Side-chain substitutions in an antibody Fv directed at AlpA

The target is the putative DNA-binding transcriptional regulator AlpA from Pseudomonadota.

Target sequence: MTLELPGLLEKTAFLREKQLVGDAKKQIAGLLPFSRATLWRRVKNGTFPAPIKLSERTTAWSTAEIRKWIADPTGYRASNIHAYR

Starting heavy chain (HC) and light chain (LC) variable domains, each numbered sequentially: VH: QVQLQQSGPRLVRPSQTLSLTCAISGDSITRSFASHSWIRQSPSRGLEWLGRTSGFYLDYNDYAVSVKSRITVNPDTSRNQFTLQLNSVTPEDTALYYCARFRIVGGGGGDEETAYWGQGTLVTVSS VL: QSALTQPASVSGSPGQSITISCTGTSSDVGPRYVFNWYQQHPDKAPKVLLYEDSERPSGVSSRFSGSKSGNTASLTISGLQAEDQADYHCSSYGSSSHLVFGGGTKLTVL

The two are predicted to dock like this:
Amino acid sequence: MTLELPGLLEKTAFLREKQLVGDAKKQIAGLLPFSRATLWRRVKNGTFPAPIKLSERTTAWSTAEIRKWIADPTGYRASNIHAYR
Amino acid sequence: QVQLQQSGPRLVRPSQTLSLTCAISGDSITRSFASHSWIRQSPSRGLEWLGRTSGFYLDYNDYAVSVKSRITVNPDTSRNQFTLQLNSVTPEDTALYYCARFRIVGGGGGDEETAYWGQGTLVTVSS
Amino acid sequence: QSALTQPASVSGSPGQSITISCTGTSSDVGPRYVFNWYQQHPDKAPKVLLYEDSERPSGVSSRFSGSKSGNTASLTISGLQAEDQADYHCSSYGSSSHLVFGGGTKLTVL
């Protein structure tokens, strides 16, 4: 996976948490400029897209929603922040 | 170090097109996780967002409903700038116009939102 | 009319604390959204003070703090200084992620 975020948004429908924020223990850099803690804070307050469950053990983010976020990252607001968790 | 410098005319006649340019220095307009907006300010309307473009996605624009039929915001990556065109102006378009860049950056303690604004251009629409 | 309502003016003396409120007044803006705050000195562009209700960018004094309760955001300035005399704007995003500003509050330091 050497594609930058724009290329991944065109080629896949979903991205996983570790693709987005990386894994510091494995020294894998994420695609987003923020940490796992920030990702979940922004999901909770609606300033980043909420994930969906693809299966009981698989949580992912729609690349369509990430495209909306990347177009205005400081201004993005999720439609259903109270529906997540 | 990021600076936004505006240019364009200060007097525009009714029915003409208002055109303003915002040049960015200190960073690329195509930098990830940024968006670029035009915002105007008047005594009667306060601060009013007009529209945005993303230098990352060149054709990704969004406009305020109040001006949607008359506005275009275009990035110019080769000149590291973006422009406002507002057609068919009336005296109600008289305002102080700002360009602004909003971005999320990673910091040592986490992410941070940044905002940089141009110096402002007072545009008068009058005969 | 703005979807965000602020008092037109507030005043305080050096060293005091003051609070500026911002209330969402339309179905498009309210408790589900986060608020930003901007400071604007005369003849200058606005500058971000707070984002996500209470987060401070680097370089913004800890004298500026923010909170939210229901559909009302609050900016508090402690240890008021002469340099704090300015206009203060709240903002949030309405439906379709369009940026919305409050009417602004003029702070006078007496």
């Amino acid at each position: 996976m050497t594609l930058e975020l724009p290329g991944l948004l065109e080629k896949t429908a979903f991205l996983r948490e570790k693709q987005l924020v990386g894994d510091a223990k494995k020294q894998i850099a994420g695609l987003l400029p923020f940490s796992r803690a920030t990702l979940w804070r922004r999901v909770k307050n609606g300033t980043f897209p909420a994930p969906i469950k693809l299966s009981e053990r698989t949580t992912a983010w729609s690349t369509a929603e990430i495209r909306k976020w990347i177009a205005d990252p400081t201004g993005y607001r999720a439609s259903n922040i109270h529906a997540y968790r | 170090q990021v600076q936004l410098q505006q240019s364009g005319p200060r007097l525009v006649r009714p029915s003409q097109t208002l055109s303003l340019t915002c040049a960015i220095s200190g960073d690329s307009i195509t930098r990830s996780f940024a968006s670029h907006s035009w915002i105007r300010q008047s005594p009667s309307r306060g601060l009013e967002w007009l529209g945005r473009t993303s230098g990352f996605y060149l054709d990704y624009n969004d406009y305020a409903v109040s001006v949607k039929s008359r506005i275009t915001v275009n990035p110019d990556t080769s000149r590291n700038q973006f422009t406002l065109q507002l057609n068919s102006v009336t005296p109600e378009d008289t305002a102080l116009y700002y360009c602004a860049r909003f971005r999320i950056v990673g910091g040592g303690g986490g992410d941070e939102e940044t905002a940089y604004w141009g110096q402002g251009t007072l545009v008068t629409v009058s005969s | 009319q703005s979807a965000l309502t602020q008092p037109a003016s507030v005043s305080g003396s050096p060293g005091q604390s003051i609070t500026i409120s911002c209330t969402g007044t339309s179905s498009d803006v309210g408790p589900r959204y986060v608020f930003n705050w901007y400071q604007q000195h005369p003849d200058k562009a606005p500058k971000v003070l707070l984002y996500e209700d209470s987060e401070r960018p680097s370089g913004v004094s800890s004298r500026f703090s923010g909170s939210k309760s229901g559909n009302t955001a609050s900016l508090t300035i402690s240890g008021l200084q002469a340099e704090d005399q300015a206009d203060y704007h709240c903002s949030s995003y309405g439906s379709s992620s369009h940026l919305v500003f409050g009417g602004g509050t003029k702070l006078t330091v007496l």

All structures described here are computed models, and the binding outcomes drawn from them are predictions rather than measurements.

1. The first candidate carries HC Tyr57Arg/Tyr60Val in CDR-H2, where HC Tyr57 rests against target Leu9, Arg67 and Ile70, and HC Tyr60 against target Ala71. With this pair, the predicted association with the target seems to hold, and the starting design remains the current lead. The arginine sits near the like charge of target Arg67 and the valine only grazes Ala71, suggesting that neither ring is essential.

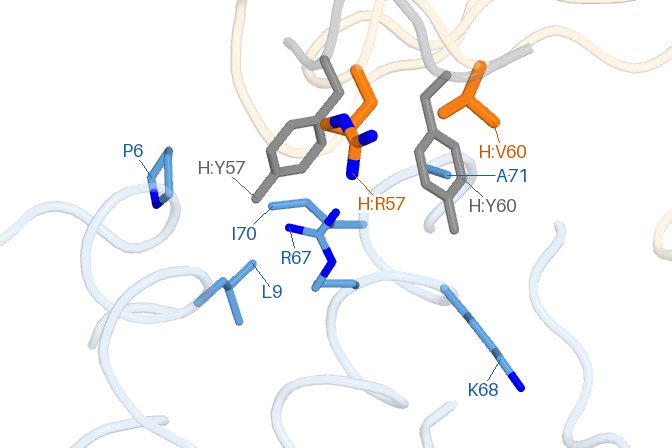
HC Tyr57Arg/Tyr60Val near target Leu9, Arg67, Ile70 and Ala71, with old side chains in gray, new ones in orange and target residues in blue. The close-ups each come from a single predicted structure, whose polar contacts are dashed; a bond that most other predictions lack is treated as absent in the text.

2. HC Tyr60Val alone removes the ring lying on target Ala71. Carrying it, the binder is expected to attach with about equal firmness, and the lead is unchanged. The valine scarcely reaches that alanine, but HC Ser54 gains a hydrogen bond to its backbone and HC Tyr57 settles against it, which may compensate.

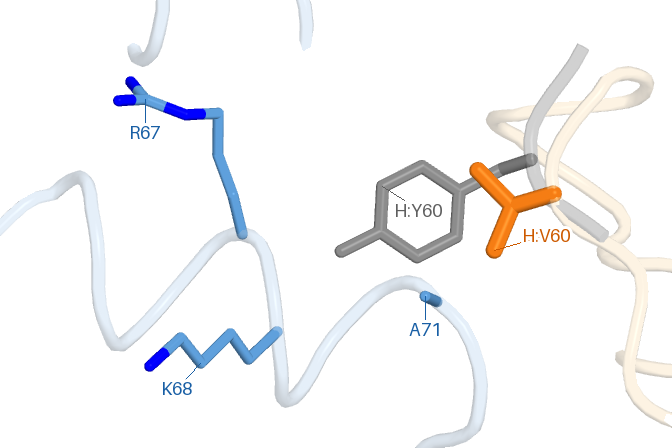
HC Tyr60Val beside target Arg67, Lys68 and Ala71.

3. Here HC Ser35Thr/LC Glu55Gln is examined. The CDR-H1 serine touches and hydrogen-bonds to target Asp72, while the CDR-L2 glutamate has no stable contact. Predicted binding is enhanced, and this candidate becomes the current lead. The threonine meets target Asp72 without the hydrogen bond, and the glutamine lies against target Arg41. Better packing at either site could be responsible, but their shares cannot be separated.

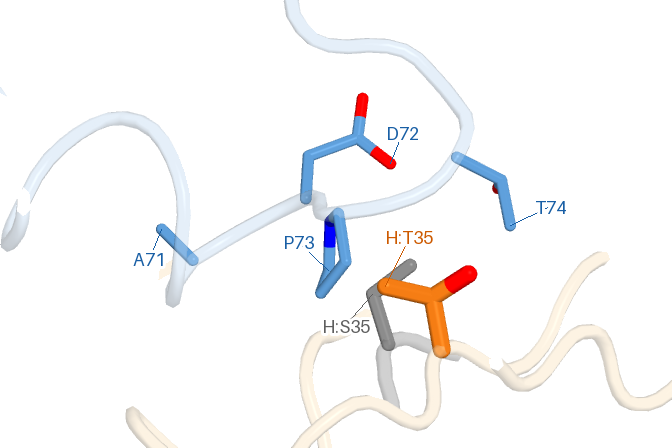
HC Ser35Thr beside target Ala71, Asp72, Pro73 and Thr74.

4. HC Phe33Asn replaces a CDR-H1 ring nestled among target Leu5, Leu32, Pro33, Trp69, Ile70 and Pro73. It leaves the modelled hold on the target far looser than that of the current lead, and is dropped. The binder can no longer be placed reliably. A small polar amide is probably a poor replacement for a phenyl ring in so hydrophobic a pocket.

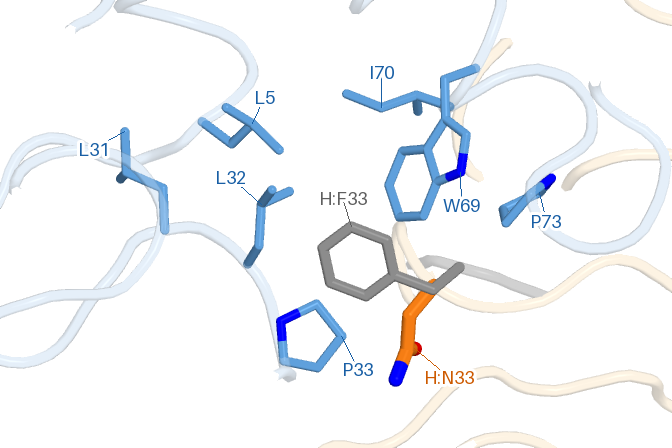
HC Phe33Asn among target Leu5, Leu32, Pro33, Trp69, Ile70 and Pro73.

5. HC Asp111Lys reverses the charge of a CDR-H3 residue that contacts target Phe34 and Thr38. With it in place, the target is predicted to be engaged worse than by the current lead, which stands. The lysine finds no lasting partner, and may be repelled by target Arg41 and Arg42, with which the aspartate pairs in the starting model.

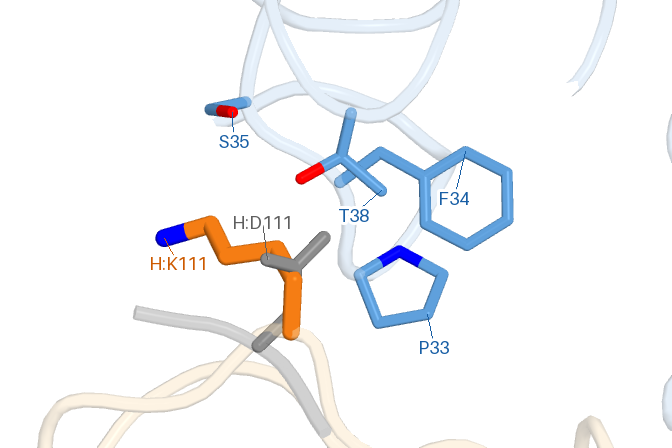
HC Asp111Lys near target Pro33, Phe34, Ser35 and Thr38.

6. HC Asp111Ser exchanges the same aspartate, beside target Phe34 and Thr38, for a small neutral residue. With this substitution, the computed association seems to hold, and the lead keeps its aspartate. Serine also makes no persistent contact, so the penalty for lysine more likely reflects its charge or length than the loss of the aspartate.

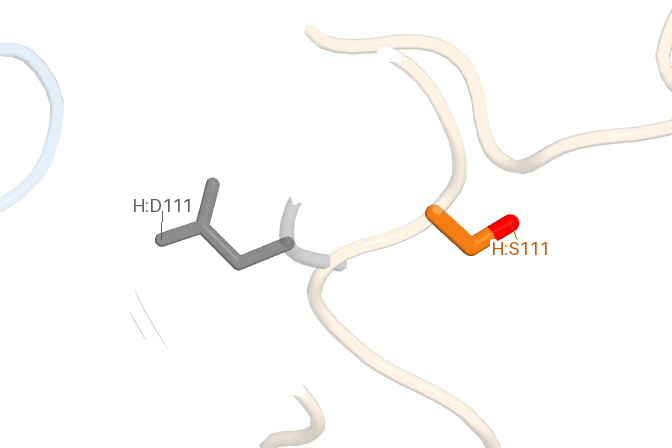
HC Asp111Ser, with the old binder laid onto the new pose and no target residue close enough to be drawn.

7. LC Glu52Ala removes a CDR-L2 carboxylate that forms salt bridges with target Arg41 and Arg42 and a hydrogen bond with Asn45. Carrying it, the binder is predicted to attach about as firmly, and the lead stays. The alanine loses these contacts, but HC Glu112 now pairs with target Arg41 and hydrogen-bonds to Thr38. The acidic CDR-H3 loop may thus cover for the missing charge.

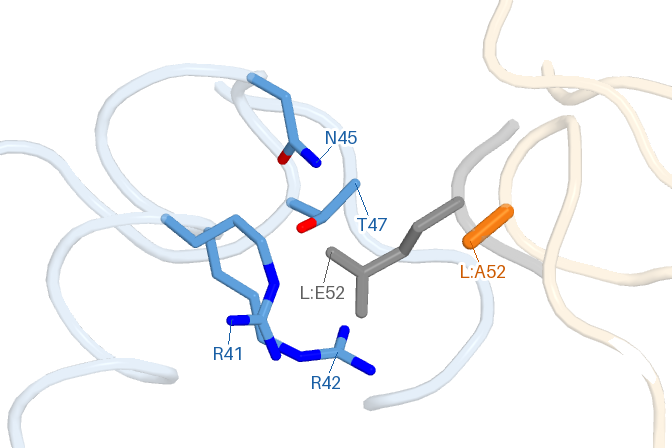
LC Glu52Ala facing target Arg41, Arg42, Asn45 and Thr47.

8. Here HC Asp111Ser/LC Val34Asn is examined. The aspartate adjoins target Phe34 and Thr38, and the CDR-L1 valine leans on target Thr47. Predicted binding is greatly diminished, and the pair is set aside. No dependable arrangement of the complex emerges. Since the serine alone is tolerated, LC Val34Asn is the likely cause, by itself or in combination, perhaps because a polar amide cannot reproduce the valine's compact nonpolar contact.

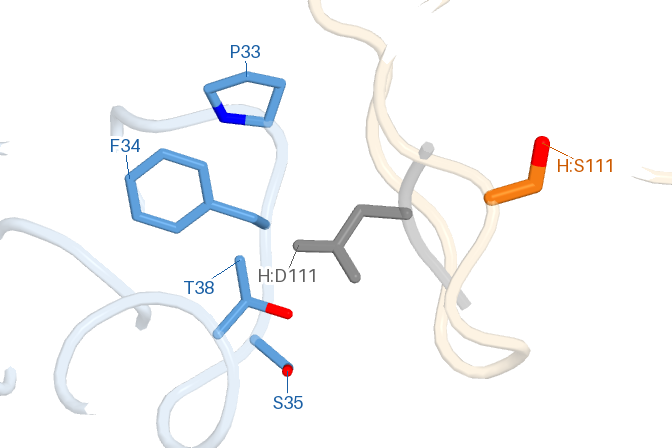
HC Asp111Ser near target Pro33, Phe34, Ser35 and Thr38, with the variant laid onto the earlier design's pose.

9. HC Leu58Pro/LC Arg32Pro replaces a CDR-H2 leucine with no regular target contact and a CDR-L1 arginine that only brushes target Ile81. The pair leaves the predicted hold tighter, and the candidate becomes the current lead. HC Pro58 stays out of contact, whereas LC Pro32 fits against target Gly46 and Arg77. This packing, the removal of a positive charge near target Arg77, or stiffening of either loop could contribute; neither substitution is tested alone.

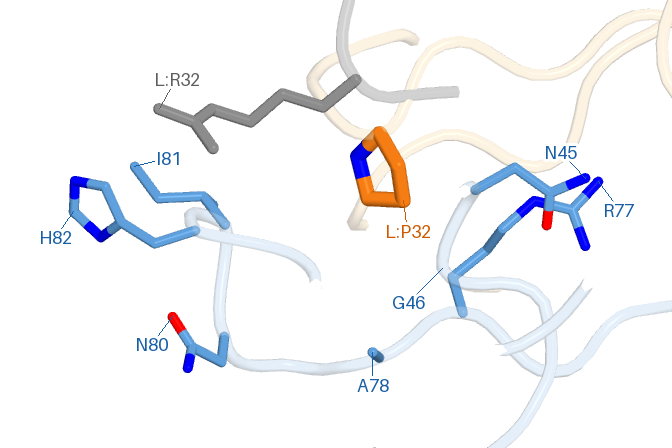
LC Arg32Pro near target Gly46, Arg77, Ala78 and Ile81.

10. LC Val34Trp enlarges the valine, which now sits against target Thr47 and Arg77. With it in place, the modelled target is engaged far worse than by the current lead, so valine is kept. The tryptophan retains only the Thr47 contact, and HC Asp111 loses target Phe34 and Thr38. The indole may be too bulky for this site, shifting the interface in a way that new salt bridges from HC Glu112 do not offset.

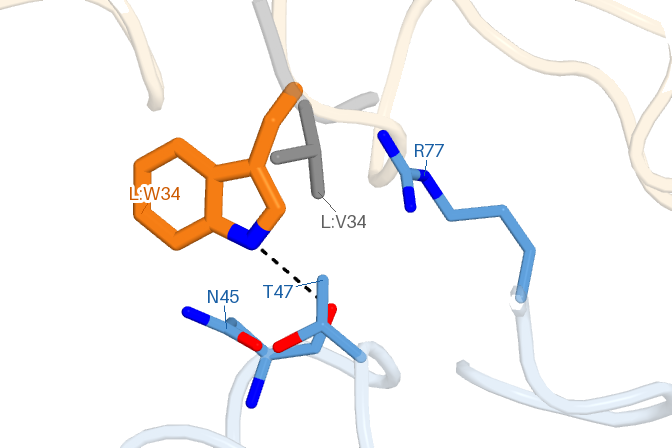
LC Val34Trp beside target Asn45, Thr47 and Arg77.

11. HC Gly106Tyr/LC Glu52Trp replaces a CDR-H3 glycine that skims target Pro33 and the glutamate bonded to target Arg41, Arg42 and Asn45. With these substitutions, the predicted association seems to deteriorate sharply, and neither is retained. The model offers no trustworthy placement from which to read contacts. Crowding by either ring, or loss of the glycine's flexibility, is plausible.

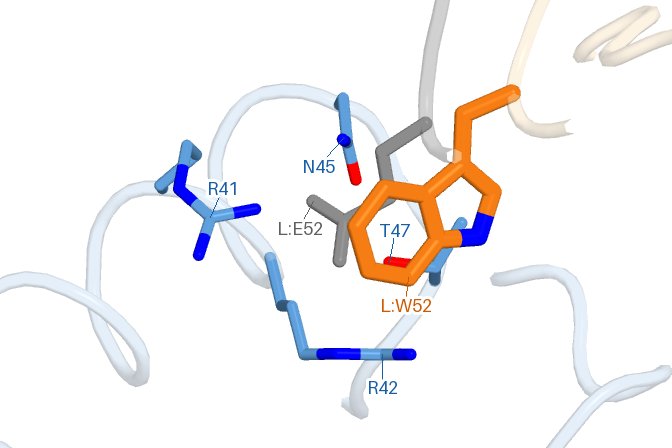
LC Glu52Trp with target Arg41, Arg42, Asn45 and Thr47.

12. LC Glu52Tyr changes only that glutamate, the partner of target Arg41, Arg42 and Asn45. Carrying it, the binder is expected to attach much less firmly, and the lead stands. The tyrosine makes only glancing contact with target Arg42 and Thr47, and LC Val34 parts from that threonine. Because alanine is tolerated here in an earlier lead, bulk is a likelier cause than lost charge.

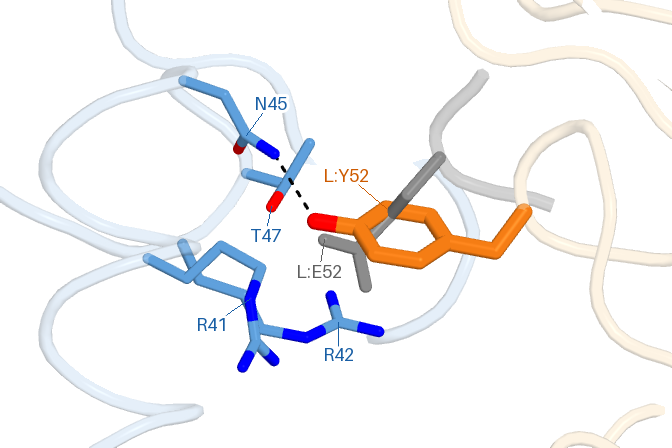
LC Glu52Tyr facing target Arg41, Arg42, Asn45 and Thr47.

13. Here HC Tyr60His is examined, at a ring now lying along target Lys68 and Ala71. Computed binding is enhanced by it, giving a new current lead. The histidine only just reaches target Ala71, while contacts shift elsewhere, with HC Tyr57 gaining target Pro6 and HC Ile104 gaining target Phe34. Valine loosens the same local contact without benefit, so the contacts do not clearly explain the gain.

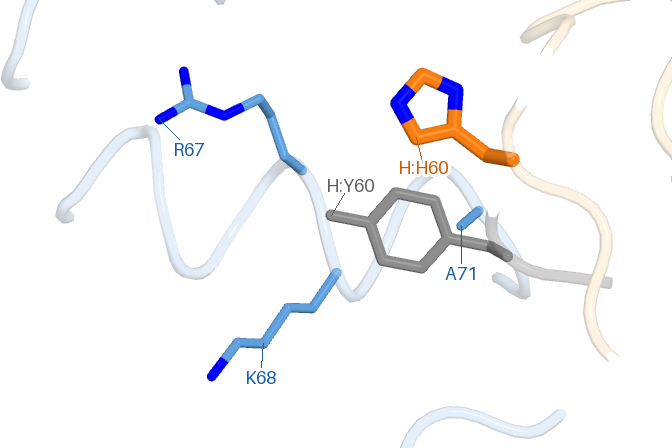
HC Tyr60His beside target Arg67, Lys68 and Ala71.

14. HC Ile104Trp enlarges a CDR-H3 residue seated against target Phe34, Pro73 and Thr74. It leaves the predicted hold looser than that of the current lead, and is not kept. The tryptophan hydrogen-bonds to the backbone of target Pro33 and spreads over Pro33, Phe34, Thr38 and Arg42. However, it gives up target Pro73 and Thr74, which also lose HC Phe33 and HC Phe102, respectively. Contact with that loop may be worth more than the added surface.

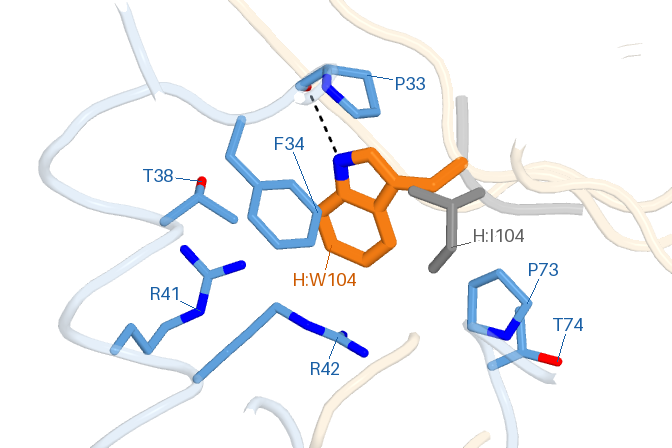
HC Ile104Trp among target Pro33, Phe34, Thr38, Arg42, Pro73 and Thr74.

15. HC Arg103Ala shortens a CDR-H3 arginine in marginal contact with target Thr74. With it in place, the target is predicted to be engaged better, and the candidate becomes the current lead. The alanine is equally peripheral, but among other shifts HC Ser54 gains a hydrogen bond to the backbone of target Ala71 and HC Phe33 regains target Leu32. The benefit is probably indirect, through loop shape or reduced positive charge facing an arginine-rich site.

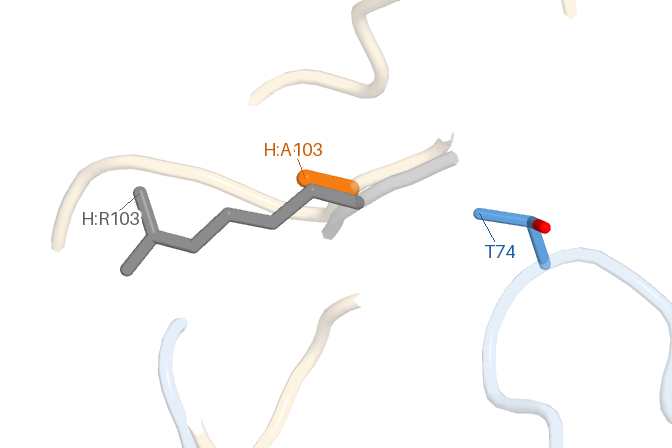
HC Arg103Ala beside target Thr74.

16. HC Ser54Tyr replaces the CDR-H2 serine that touches target Ala71 and hydrogen-bonds to its backbone. With this substitution, the modelled association seems to deteriorate severely, and serine is retained. The tyrosine lies on target Ala71 and Asp72 without that bond, and HC Arg52 loses its packing against the aspartate. The ring probably crowds a space suited to a small side chain.

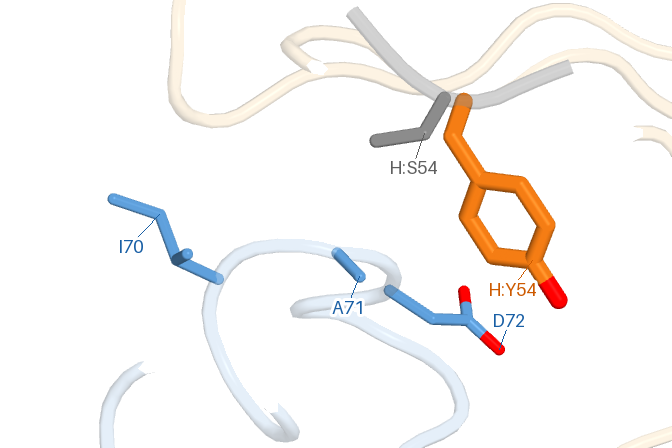
HC Ser54Tyr near target Ile70, Ala71 and Asp72.

The best design overall is candidate 15, which carries HC Ser35Thr/Leu58Pro/Tyr60His/Arg103Ala and LC Arg32Pro/Glu55Gln. It is predicted to bind far better than the starting design, and its interface is modelled with confidence.

Final sequences: VH: QVQLQQSGPRLVRPSQTLSLTCAISGDSITRSFATHSWIRQSPSRGLEWLGRTSGFYPDHNDYAVSVKSRITVNPDTSRNQFTLQLNSVTPEDTALYYCARFAIVGGGGGDEETAYWGQGTLVTVSS VL: QSALTQPASVSGSPGQSITISCTGTSSDVGPPYVFNWYQQHPDKAPKVLLYEDSQRPSGVSSRFSGSKSGNTASLTISGLQAEDQADYHCSSYGSSSHLVFGGGTKLTVL

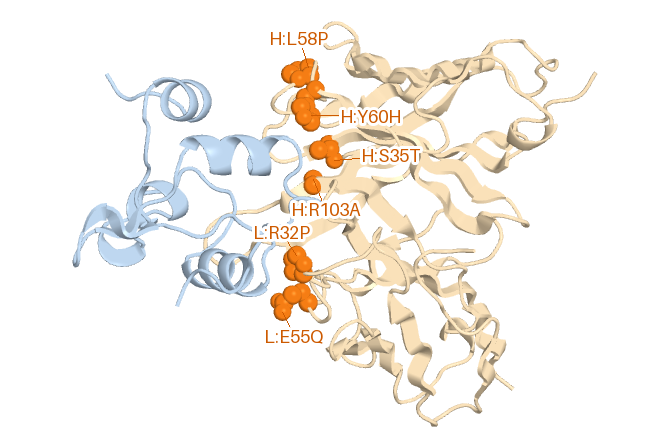
The whole final complex, with the target in pale blue, the binder in pale orange and side chains that differ from the start as orange spheres.

The predictions favor a binder that places a hydrophobic ring, HC Phe33, among target Leu5, Leu32, Pro33, Trp69 and Ile70, with HC Phe56 covering the adjacent nonpolar surface. Along the target stretch from Ala71 to Arg77, the favored design offers a small hydrogen-bonding side chain at HC Ser54, a salt bridge from HC Arg52 to target Asp72, and a medium-sized aliphatic residue at HC Ile104. HC Phe102 and LC Tyr93 flank target Thr74, although they, like HC Arg52 and HC Phe56, are never varied. A compact nonpolar residue, LC Val34, suits target Thr47. Target Arg41 and Arg42 are met by acidic side chains, LC Glu52 and HC Glu113, of which the former can shrink to alanine at little predicted cost.

The predictions disfavor a small polar residue in place of HC Phe33 and probably LC Val34, a positive charge in place of HC Asp111, and large aromatics in place of HC Ser54, HC Ile104, LC Val34 or LC Glu52. They favor leaving these closely fitted positions intact and making conservative or size-reducing substitutions around them.